# Mutating a nanobody against an XRE family regulator

The target is an XRE family transcriptional regulator from Comamonadaceae, possibly one domain of it: MPRVVANKPQPRDSASGKELERLQQAFGEHLRALRHDRLITIEQLAELAGLHPNYVGSVERGERNLSLFNIWRLAGGLEVSVSQLVETLPARVVKRVRRAG

The starting nanobody, numbered sequentially along its chain: EVQLVESGGGLVQPGGSLRLSCAASGGSIESGPVGWFRQAPGKEREFVAAINIRLGRTAYADSVKGRFTISADNSKNTAYLQMNSLKPEDTAVYYCAKRSTGLALDWGQGTLVTVSS

Structure prediction before any mutation:
Amino acid sequence: MPRVVANKPQPRDSASGKELERLQQAFGEHLRALRHDRLITIEQLAELAGLHPNYVGSVERGERNLSLFNIWRLAGGLEVSVSQLVETLPARVVKRVRRAG
Amino acid sequence: EVQLVESGGGLVQPGGSLRLSCAASGGSIESGPVGWFRQAPGKEREFVAAINIRLGRTAYADSVKGRFTISADNSKNTAYLQMNSLKPEDTAVYYCAKRSTGLALDWGQGTLVTVSS
Repeated sequence: MPRVVANKPQPRDSASGKELERLQQAFGEHLRALRHDRLITIEQLAELAGLHPNYVGSVERGERNLSLFNIWRLAGGLEVSVSQLVETLPARVVKRVRRAG
Repeated sequence: EVQLVESGGGLVQPGGSLRLSCAASGGSIESGPVGWFRQAPGKEREFVAAINIRLGRTAYADSVKGRFTISADNSKNTAYLQMNSLKPEDTAVYYCAKRSTGLALDWGQGTLVTVSS
């Protein structure tokens, strides 16, 4: 049973790595705020979501790129929708390809 | 269902200390987590600290770690927040809250803490 695995994806360039870090930090901060607002501990959220407490702690610290399944489990544990759980994530700005024409 | 009454607020100089009390009636503080929140003028209410007596667990906001300590005395049905090394940024109304059934909270009326030279 994994306790703590601080595996960041290994981006091919520094821009992808910074995007990932920003995303993970934003999610973790929002998760912590929602948990605090409900007066529950990391262990209690982990129990409610069916996840390991070390994993939940690492998510809150911005150290995890979560699966959709785990986002869904966390939302259920907090009694919020998935959309509420992800609402603070930053928008990704993508370069547009100019059309010839 | 559970009534919470905060006390211990007041005016204190930076670097000083205060102890807040949250006396519960109509239910036991062991029945669920008890916590402290605070609200500064013009700001959103924020989490400060929590204790789950039955599980033996505490949690603190990063801004207060190492300076504030939450505790409880079951014989007095009371939770405490010891606040040391106070800063002007700690000025707020402090609220005690207790989780009831589900995720809903019961709230106290609040006690004002002012940190000012």

Every structure and outcome here came from computational prediction, and nothing was measured.

Trial 1. A97P and L105Y changed the binder's CDR3, where Ala97 grazed the target's Leu39 and Leu105 rested against it. The pair was predicted to diminish binding, so the starting design remained the baseline. The variant had no reliable pose. Proline may have strained the backbone, or tyrosine may have crowded Leu39.

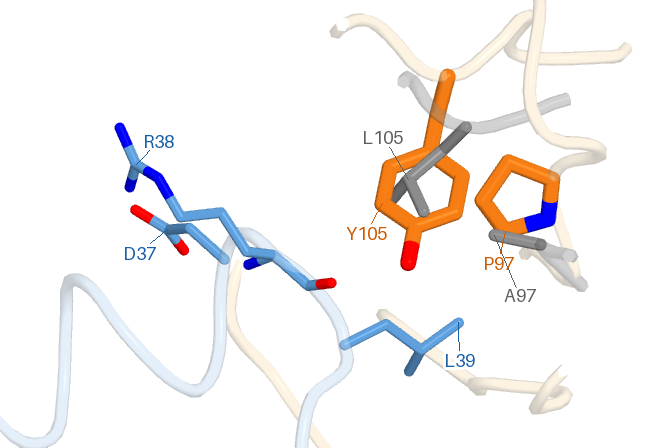
L105Y and A97P overlaid on the baseline pose near target Asp37, Arg38 and Leu39, with old side chains gray, new ones orange and target residues blue. In every panel, a dashed line is a polar contact in that particular model; only those that persist from model to model count as bonds in the text.

Trial 2. R57E and R99S replaced two binder arginines: Arg57 in CDR2, which formed a salt bridge with target Glu43, and Arg99 in CDR3, which lay against target Ile40. Predicted binding was about the same, and the baseline stayed. Glu57 only brushed the target's Thr41, and Ser99 its Leu39. Since even a charge reversal was tolerated in this pair, the salt bridge probably contributed little.

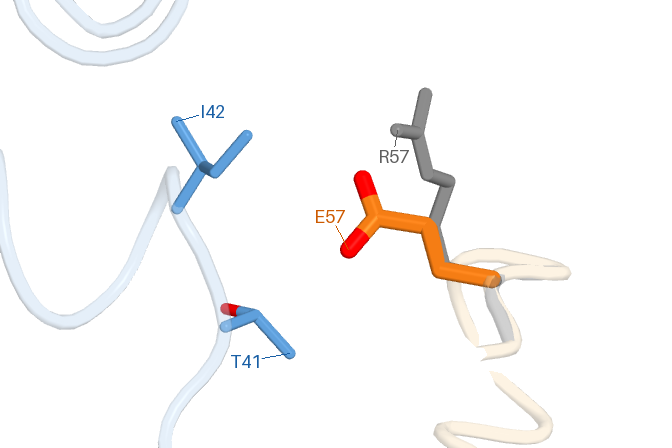
R57E near target Thr41 and Ile42, with the old binder overlaid on the new pose.

Trial 3. L103Y put an aromatic ring in CDR3, where Leu103 touched the target's Arg38, Leu78 and Glu79. This left predicted binding essentially unchanged and was not kept. The variant could not be placed with confidence, so it is weak evidence that tyrosine fits here.

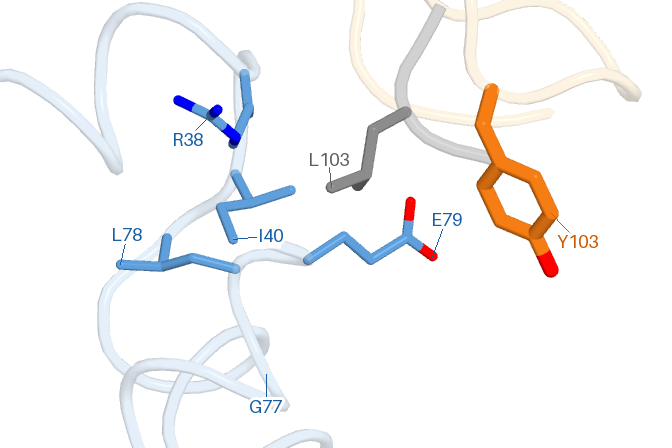
L103Y overlaid on the baseline pose among target Arg38, Ile40, Leu78 and Glu79.

Trial 4. P33V, N52Y and L105R reached across all three CDRs. The binder's Pro33 and Leu105 both leaned on target Leu39, while Asn52 lightly touched target Gln44. Together the mutations were predicted to diminish binding and were dropped. No dependable pose emerged. A charged arginine beside Leu39 is a plausible cause, though either other mutation could have contributed.

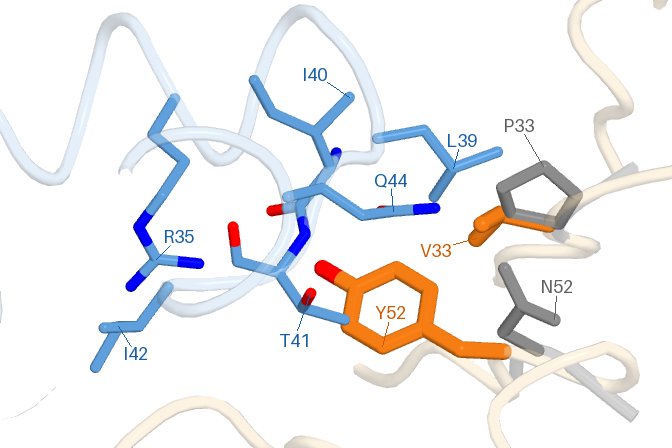
N52Y and P33V overlaid on the baseline pose near target Leu39, Thr41 and Gln44.

Trial 5. N52D swapped an amide for a carboxylate in CDR2, where Asn52 had skimmed target Gln44. It was predicted to boost binding and became the baseline. Asp52 settled against target Thr41, as did the binder's Leu55. The binder's Arg99 now touched target Leu39 and hydrogen-bonded to its backbone, while Leu103 lost contact with target Arg38. A short hydrogen-bond acceptor probably suited this polar patch and helped seat the neighboring loops.

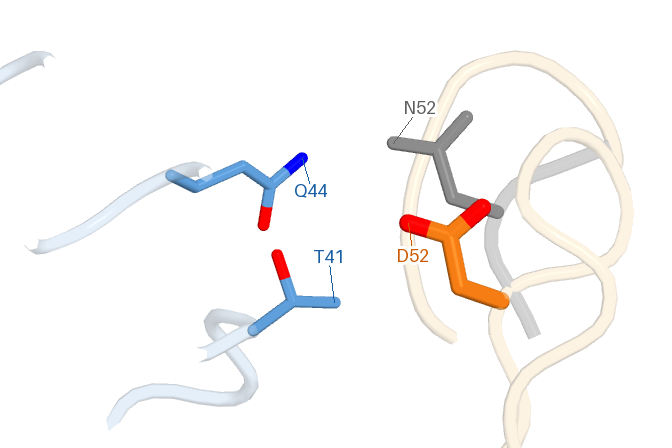
N52D beside target Thr41 and Gln44.

Trial 6. L105K introduced a positive charge where the binder's Leu105 met target Leu39. The mutation was predicted to diminish binding sharply and was discarded. The pose became uncertain. With only one residue changed, this was direct evidence that position 105 mattered, most likely because Leu39 needs a nonpolar neighbor and burying a charge is costly.

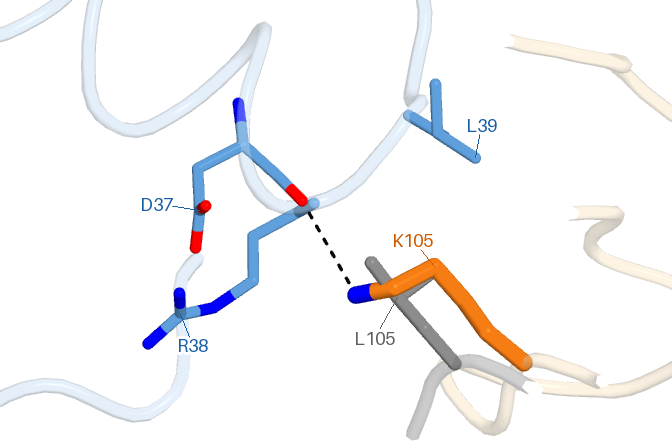
L105K near target Asp37, Arg38 and Leu39.

Trial 7. G35S added a small side chain in CDR1, where Gly35 just reached target Leu39. A steep drop in binding was predicted, and the baseline kept its glycine. There was no trustworthy pose to inspect. Glycine may leave the space that Leu39 occupies, in which case even serine would be in the way.

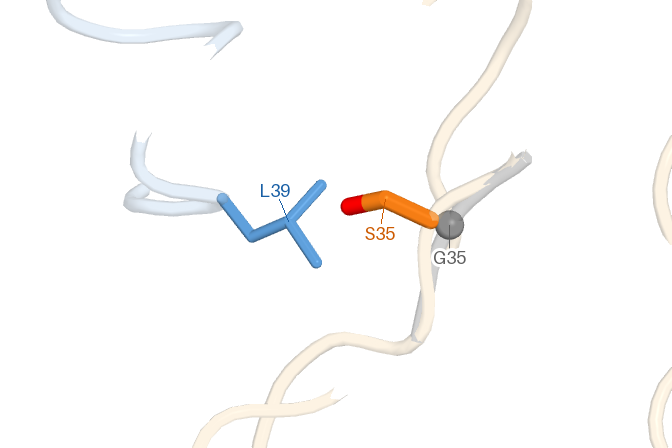
G35S overlaid on the baseline pose beside target Leu39.

Trial 8. V34E and G35M altered CDR1 residues in slight contact with target Leu39, and L103I altered the CDR3 leucine lying against target Leu78 and Glu79. The set was predicted to diminish binding greatly and was not adopted. Its placement was unresolved. Methionine at 35 fits the crowding idea, but a glutamate at the probably inward-facing position 34 could also have disturbed the fold.

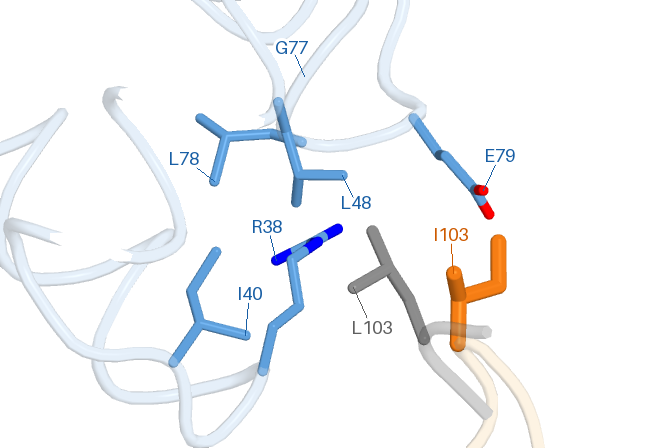
L103I overlaid on the baseline pose near target Ile40, Leu78 and Glu79.

Trial 9. L55I shifted the branch point of a CDR2 side chain that sat against target Thr41. Predicted binding hardly moved, so Leu55 stayed. Isoleucine made the same contact, suggesting that the exact shape here mattered little.

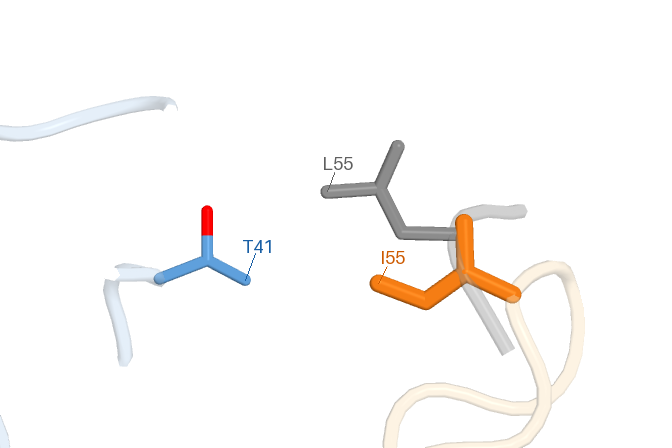
L55I next to target Thr41.

Trial 10. G35A and A59I enlarged two small binder residues: Gly35, at the edge of target Leu39, and Ala59 in CDR2, which touched target His36. They were predicted to diminish binding severely and were set aside. No pose was convincing. Alanine lacks serine's hydroxyl, so the result fits a problem of size at 35, although isoleucine could equally have crowded His36.

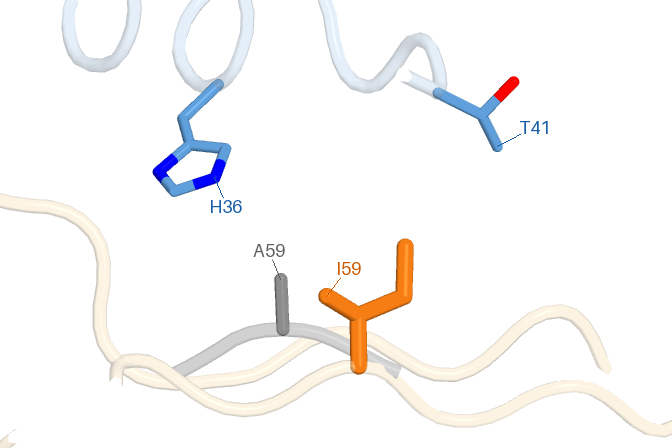
A59I near target His36 and Thr41.

Trial 11. R99G and L105P both fell in CDR3. In this baseline Arg99 lay against the target's Leu39 and Ile40 and hydrogen-bonded to the Leu39 backbone and to Gln44, while Leu105 also flanked Leu39. Binding was predicted to diminish drastically, and neither mutation was retained. The variant had no clear pose. It probably lost both polar anchoring and nonpolar cover, and glycine and proline may also have reshaped the loop.

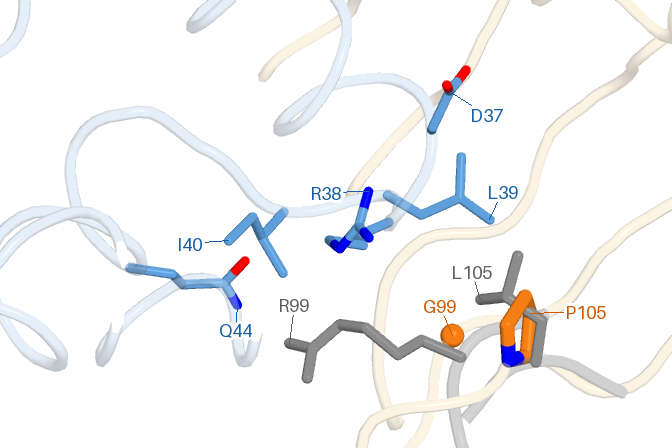
R99G and L105P overlaid on the baseline pose around target Leu39, Ile40 and Gln44.

Trial 12. A97K, K98S and L105F changed CDR3 residues around target Leu39, which Ala97 and Lys98 grazed and Leu105 met more fully. The combination was predicted to diminish binding, and the baseline stood. The pose was too uncertain to read. Phenylalanine kept position 105 nonpolar, but its ring, or a long charged lysine at 97, may not have fitted.

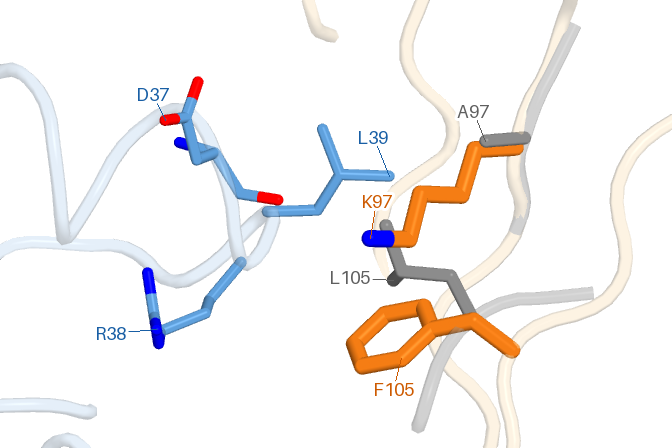
L105F and A97K overlaid on the baseline pose near target Asp37, Arg38 and Leu39.

Trial 13. V34I and A97S modified binder residues on the fringe of target Leu39, while R99T shortened the arginine that reached the target's Leu39, Ile40 and Gln44. This variant was predicted to diminish binding heavily and went no further. It found no reliable placement. Threonine was probably too short for arginine's hydrogen bonds. Serine had been tolerated at 99 in trial 2, but that was before the bonds formed.

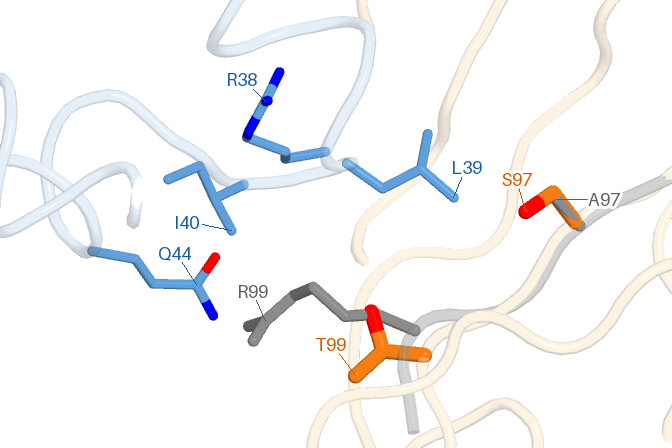
R99T and A97S overlaid on the baseline pose near target Leu39, Ile40 and Gln44.

Trial 14. A50S, R99K and L105S all bordered target Leu39. Ala50 in CDR2 touched it lightly, Arg99 bonded to its backbone, and Leu105 lay alongside it. A large loss of binding was predicted, leaving the baseline as it was. The pose was again unsettled. The serines likely made the surroundings of Leu39 too polar, and whether lysine alone could replace Arg99 remained unknown.

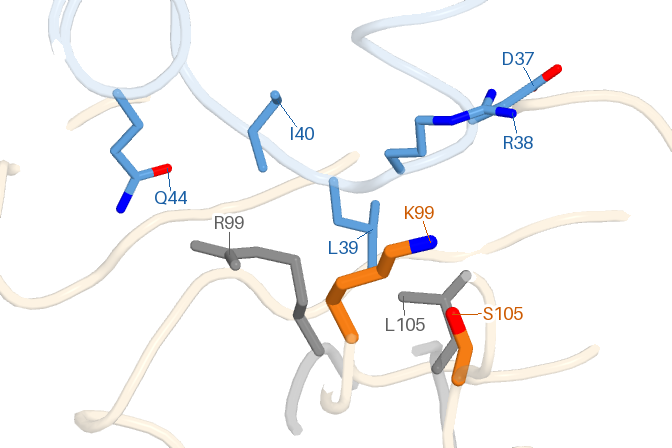
R99K and L105S overlaid on the baseline pose around target Leu39, Ile40 and Gln44.

Trial 15. A50L lengthened the CDR2 side chain that had only skirted target Leu39. The mutation was predicted to boost binding and joined N52D in the baseline. Leu50 made full contact with Leu39, and the binder's Pro33 gained a contact with target Gln44. The leucine apparently filled spare room and buried more of the target's nonpolar surface.

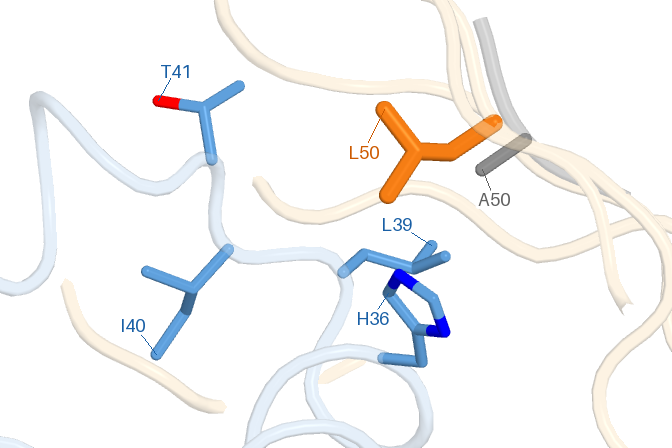
A50L among target His36, Leu39, Ile40 and Thr41.

Trial 16. D52E, L103E and L105R were made together. The binder's Asp52 touched target Thr41 and hydrogen-bonded to Gln44, Leu103 lay against the target's Ile40, Leu78 and Glu79, and Leu105 adjoined its Leu39. The trio was predicted to diminish binding dramatically and was rejected. No credible pose resulted. Charges replacing both leucines are the likeliest cause, with Glu103 perhaps also repelled by Glu79, so little can be concluded about D52E.

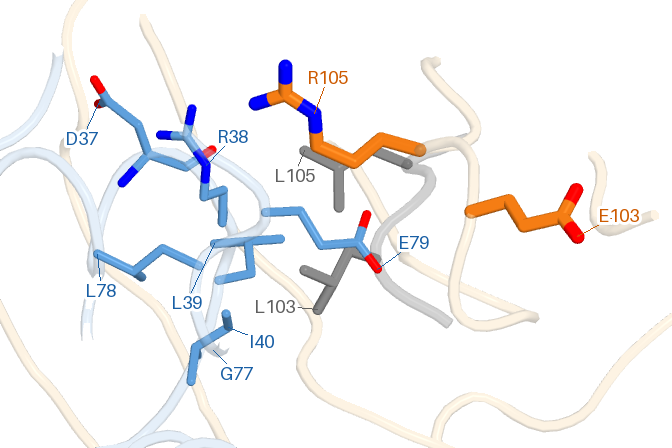
L103E and L105R overlaid on the baseline pose near target Leu39, Ile40, Leu78 and Glu79.

Trial 17. I53V and R57S trimmed two CDR2 residues. Ile53 had no persistent target contact, and Arg57 held the salt bridge to target Glu43. The pair was predicted to boost binding, and both entered the baseline. Val53 stayed clear of the target, and Ser57 merely brushed its Thr41 and Glu43. As in trial 2, the salt bridge looked dispensable, but the contacts do not explain the gain or show which mutation supplied it.

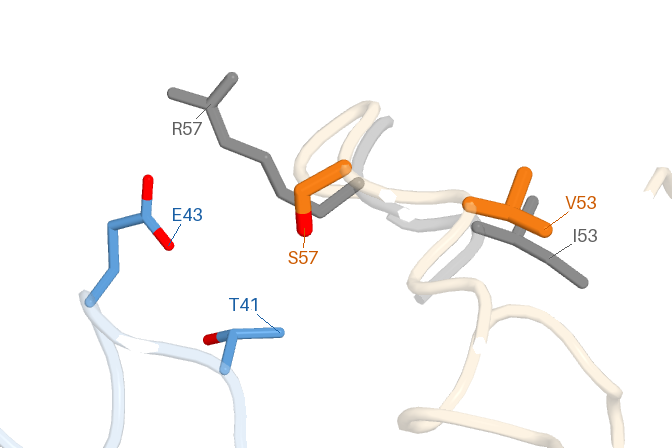
R57S and I53V with target Thr41 and Glu43.

Trial 18. P33Y replaced the CDR1 proline that rested against the target's Leu39 and Gln44. It was predicted to diminish binding, so Pro33 stayed. Tyr33 touched target Thr41 and Gln44, and both it and the binder's Arg99 gained hydrogen bonds to Gln44. However, position 33 no longer met Leu39, and the binder's Asp52 and Leu55 lost Thr41. The ring seems to have displaced contacts worth more than those it added.

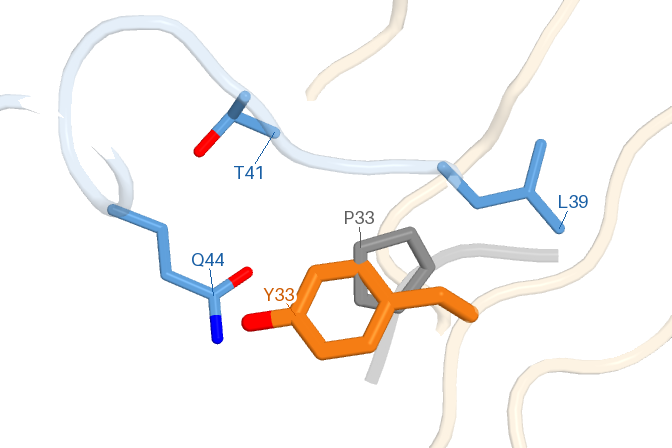
P33Y beside target Leu39, Thr41 and Gln44.

Trial 19. R54A and L55G shrank CDR2 side chains, and A104S added a hydroxyl in CDR3. Of the old residues, only Leu55 steadily touched the target, at Thr41. The three were predicted to boost binding and were carried forward. None of the new residues made a lasting target contact, but the binder's Arg99 regained its hydrogen bond to the target's Leu39 backbone, which had lapsed along the way. The benefit was probably indirect, perhaps through loop shape, and cannot be assigned to one mutation.

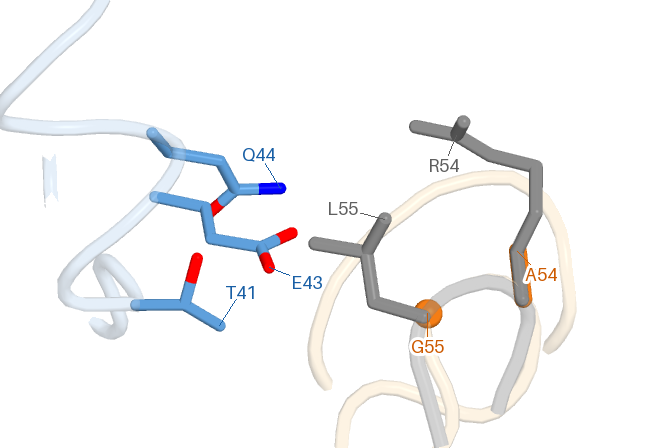
L55G and R54A with target Thr41, Glu43 and Gln44.

That last baseline was the best design overall, carrying A50L, N52D, I53V, R54A, L55G, R57S and A104S. It was predicted to bind far better than the start, with moderate confidence in the modelled interface.

Final sequence: EVQLVESGGGLVQPGGSLRLSCAASGGSIESGPVGWFRQAPGKEREFVALIDVAGGSTAYADSVKGRFTISADNSKNTAYLQMNSLKPEDTAVYYCAKRSTGLSLDWGQGTLVTVSS

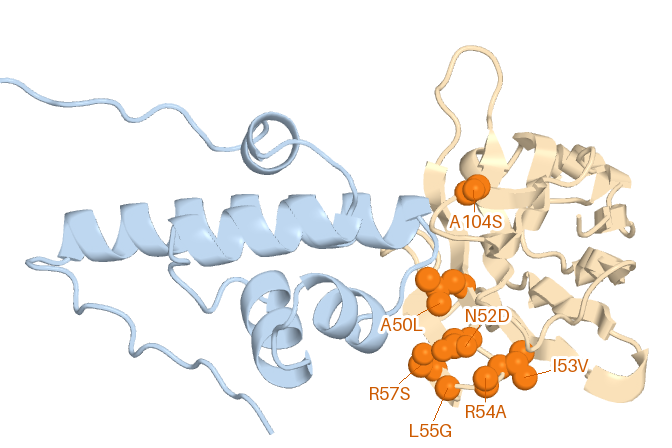
The final complex, with the target pale blue, the binder pale orange and side chains that differ from the start shown as orange spheres.

For this target, the predictions favor a close, nonpolar pocket around its loop residue Leu39. The binder supplies one with Pro33, Leu50, Leu105 and the framework residues Phe37 and Phe47, while Gly35 appears to leave necessary room. Beside the pocket, binder Phe47 and Ala59 meet the target's helical His36, and binder Leu103 covers the target's Ile40, Leu78 and Glu79.

At the polar edge, the predictions favor a short aspartate at binder position 52, against target Thr41. They also appear to favor arginine at 99, long enough to hydrogen-bond to the target's Leu39 backbone and Gln44, though it was never mutated alone. Small residues served well at binder positions 54, 55 and 57, and no salt bridge to target Glu43 was needed.

The clearest things to avoid are a charge at binder position 105, an added side chain at 35 and a bulky ring at 33. Changes at 97 and other replacements for Leu105 also fared poorly, though only in combinations. Added bulk was favored at position 50, where there seemed to be space beside the target's Leu39 to fill.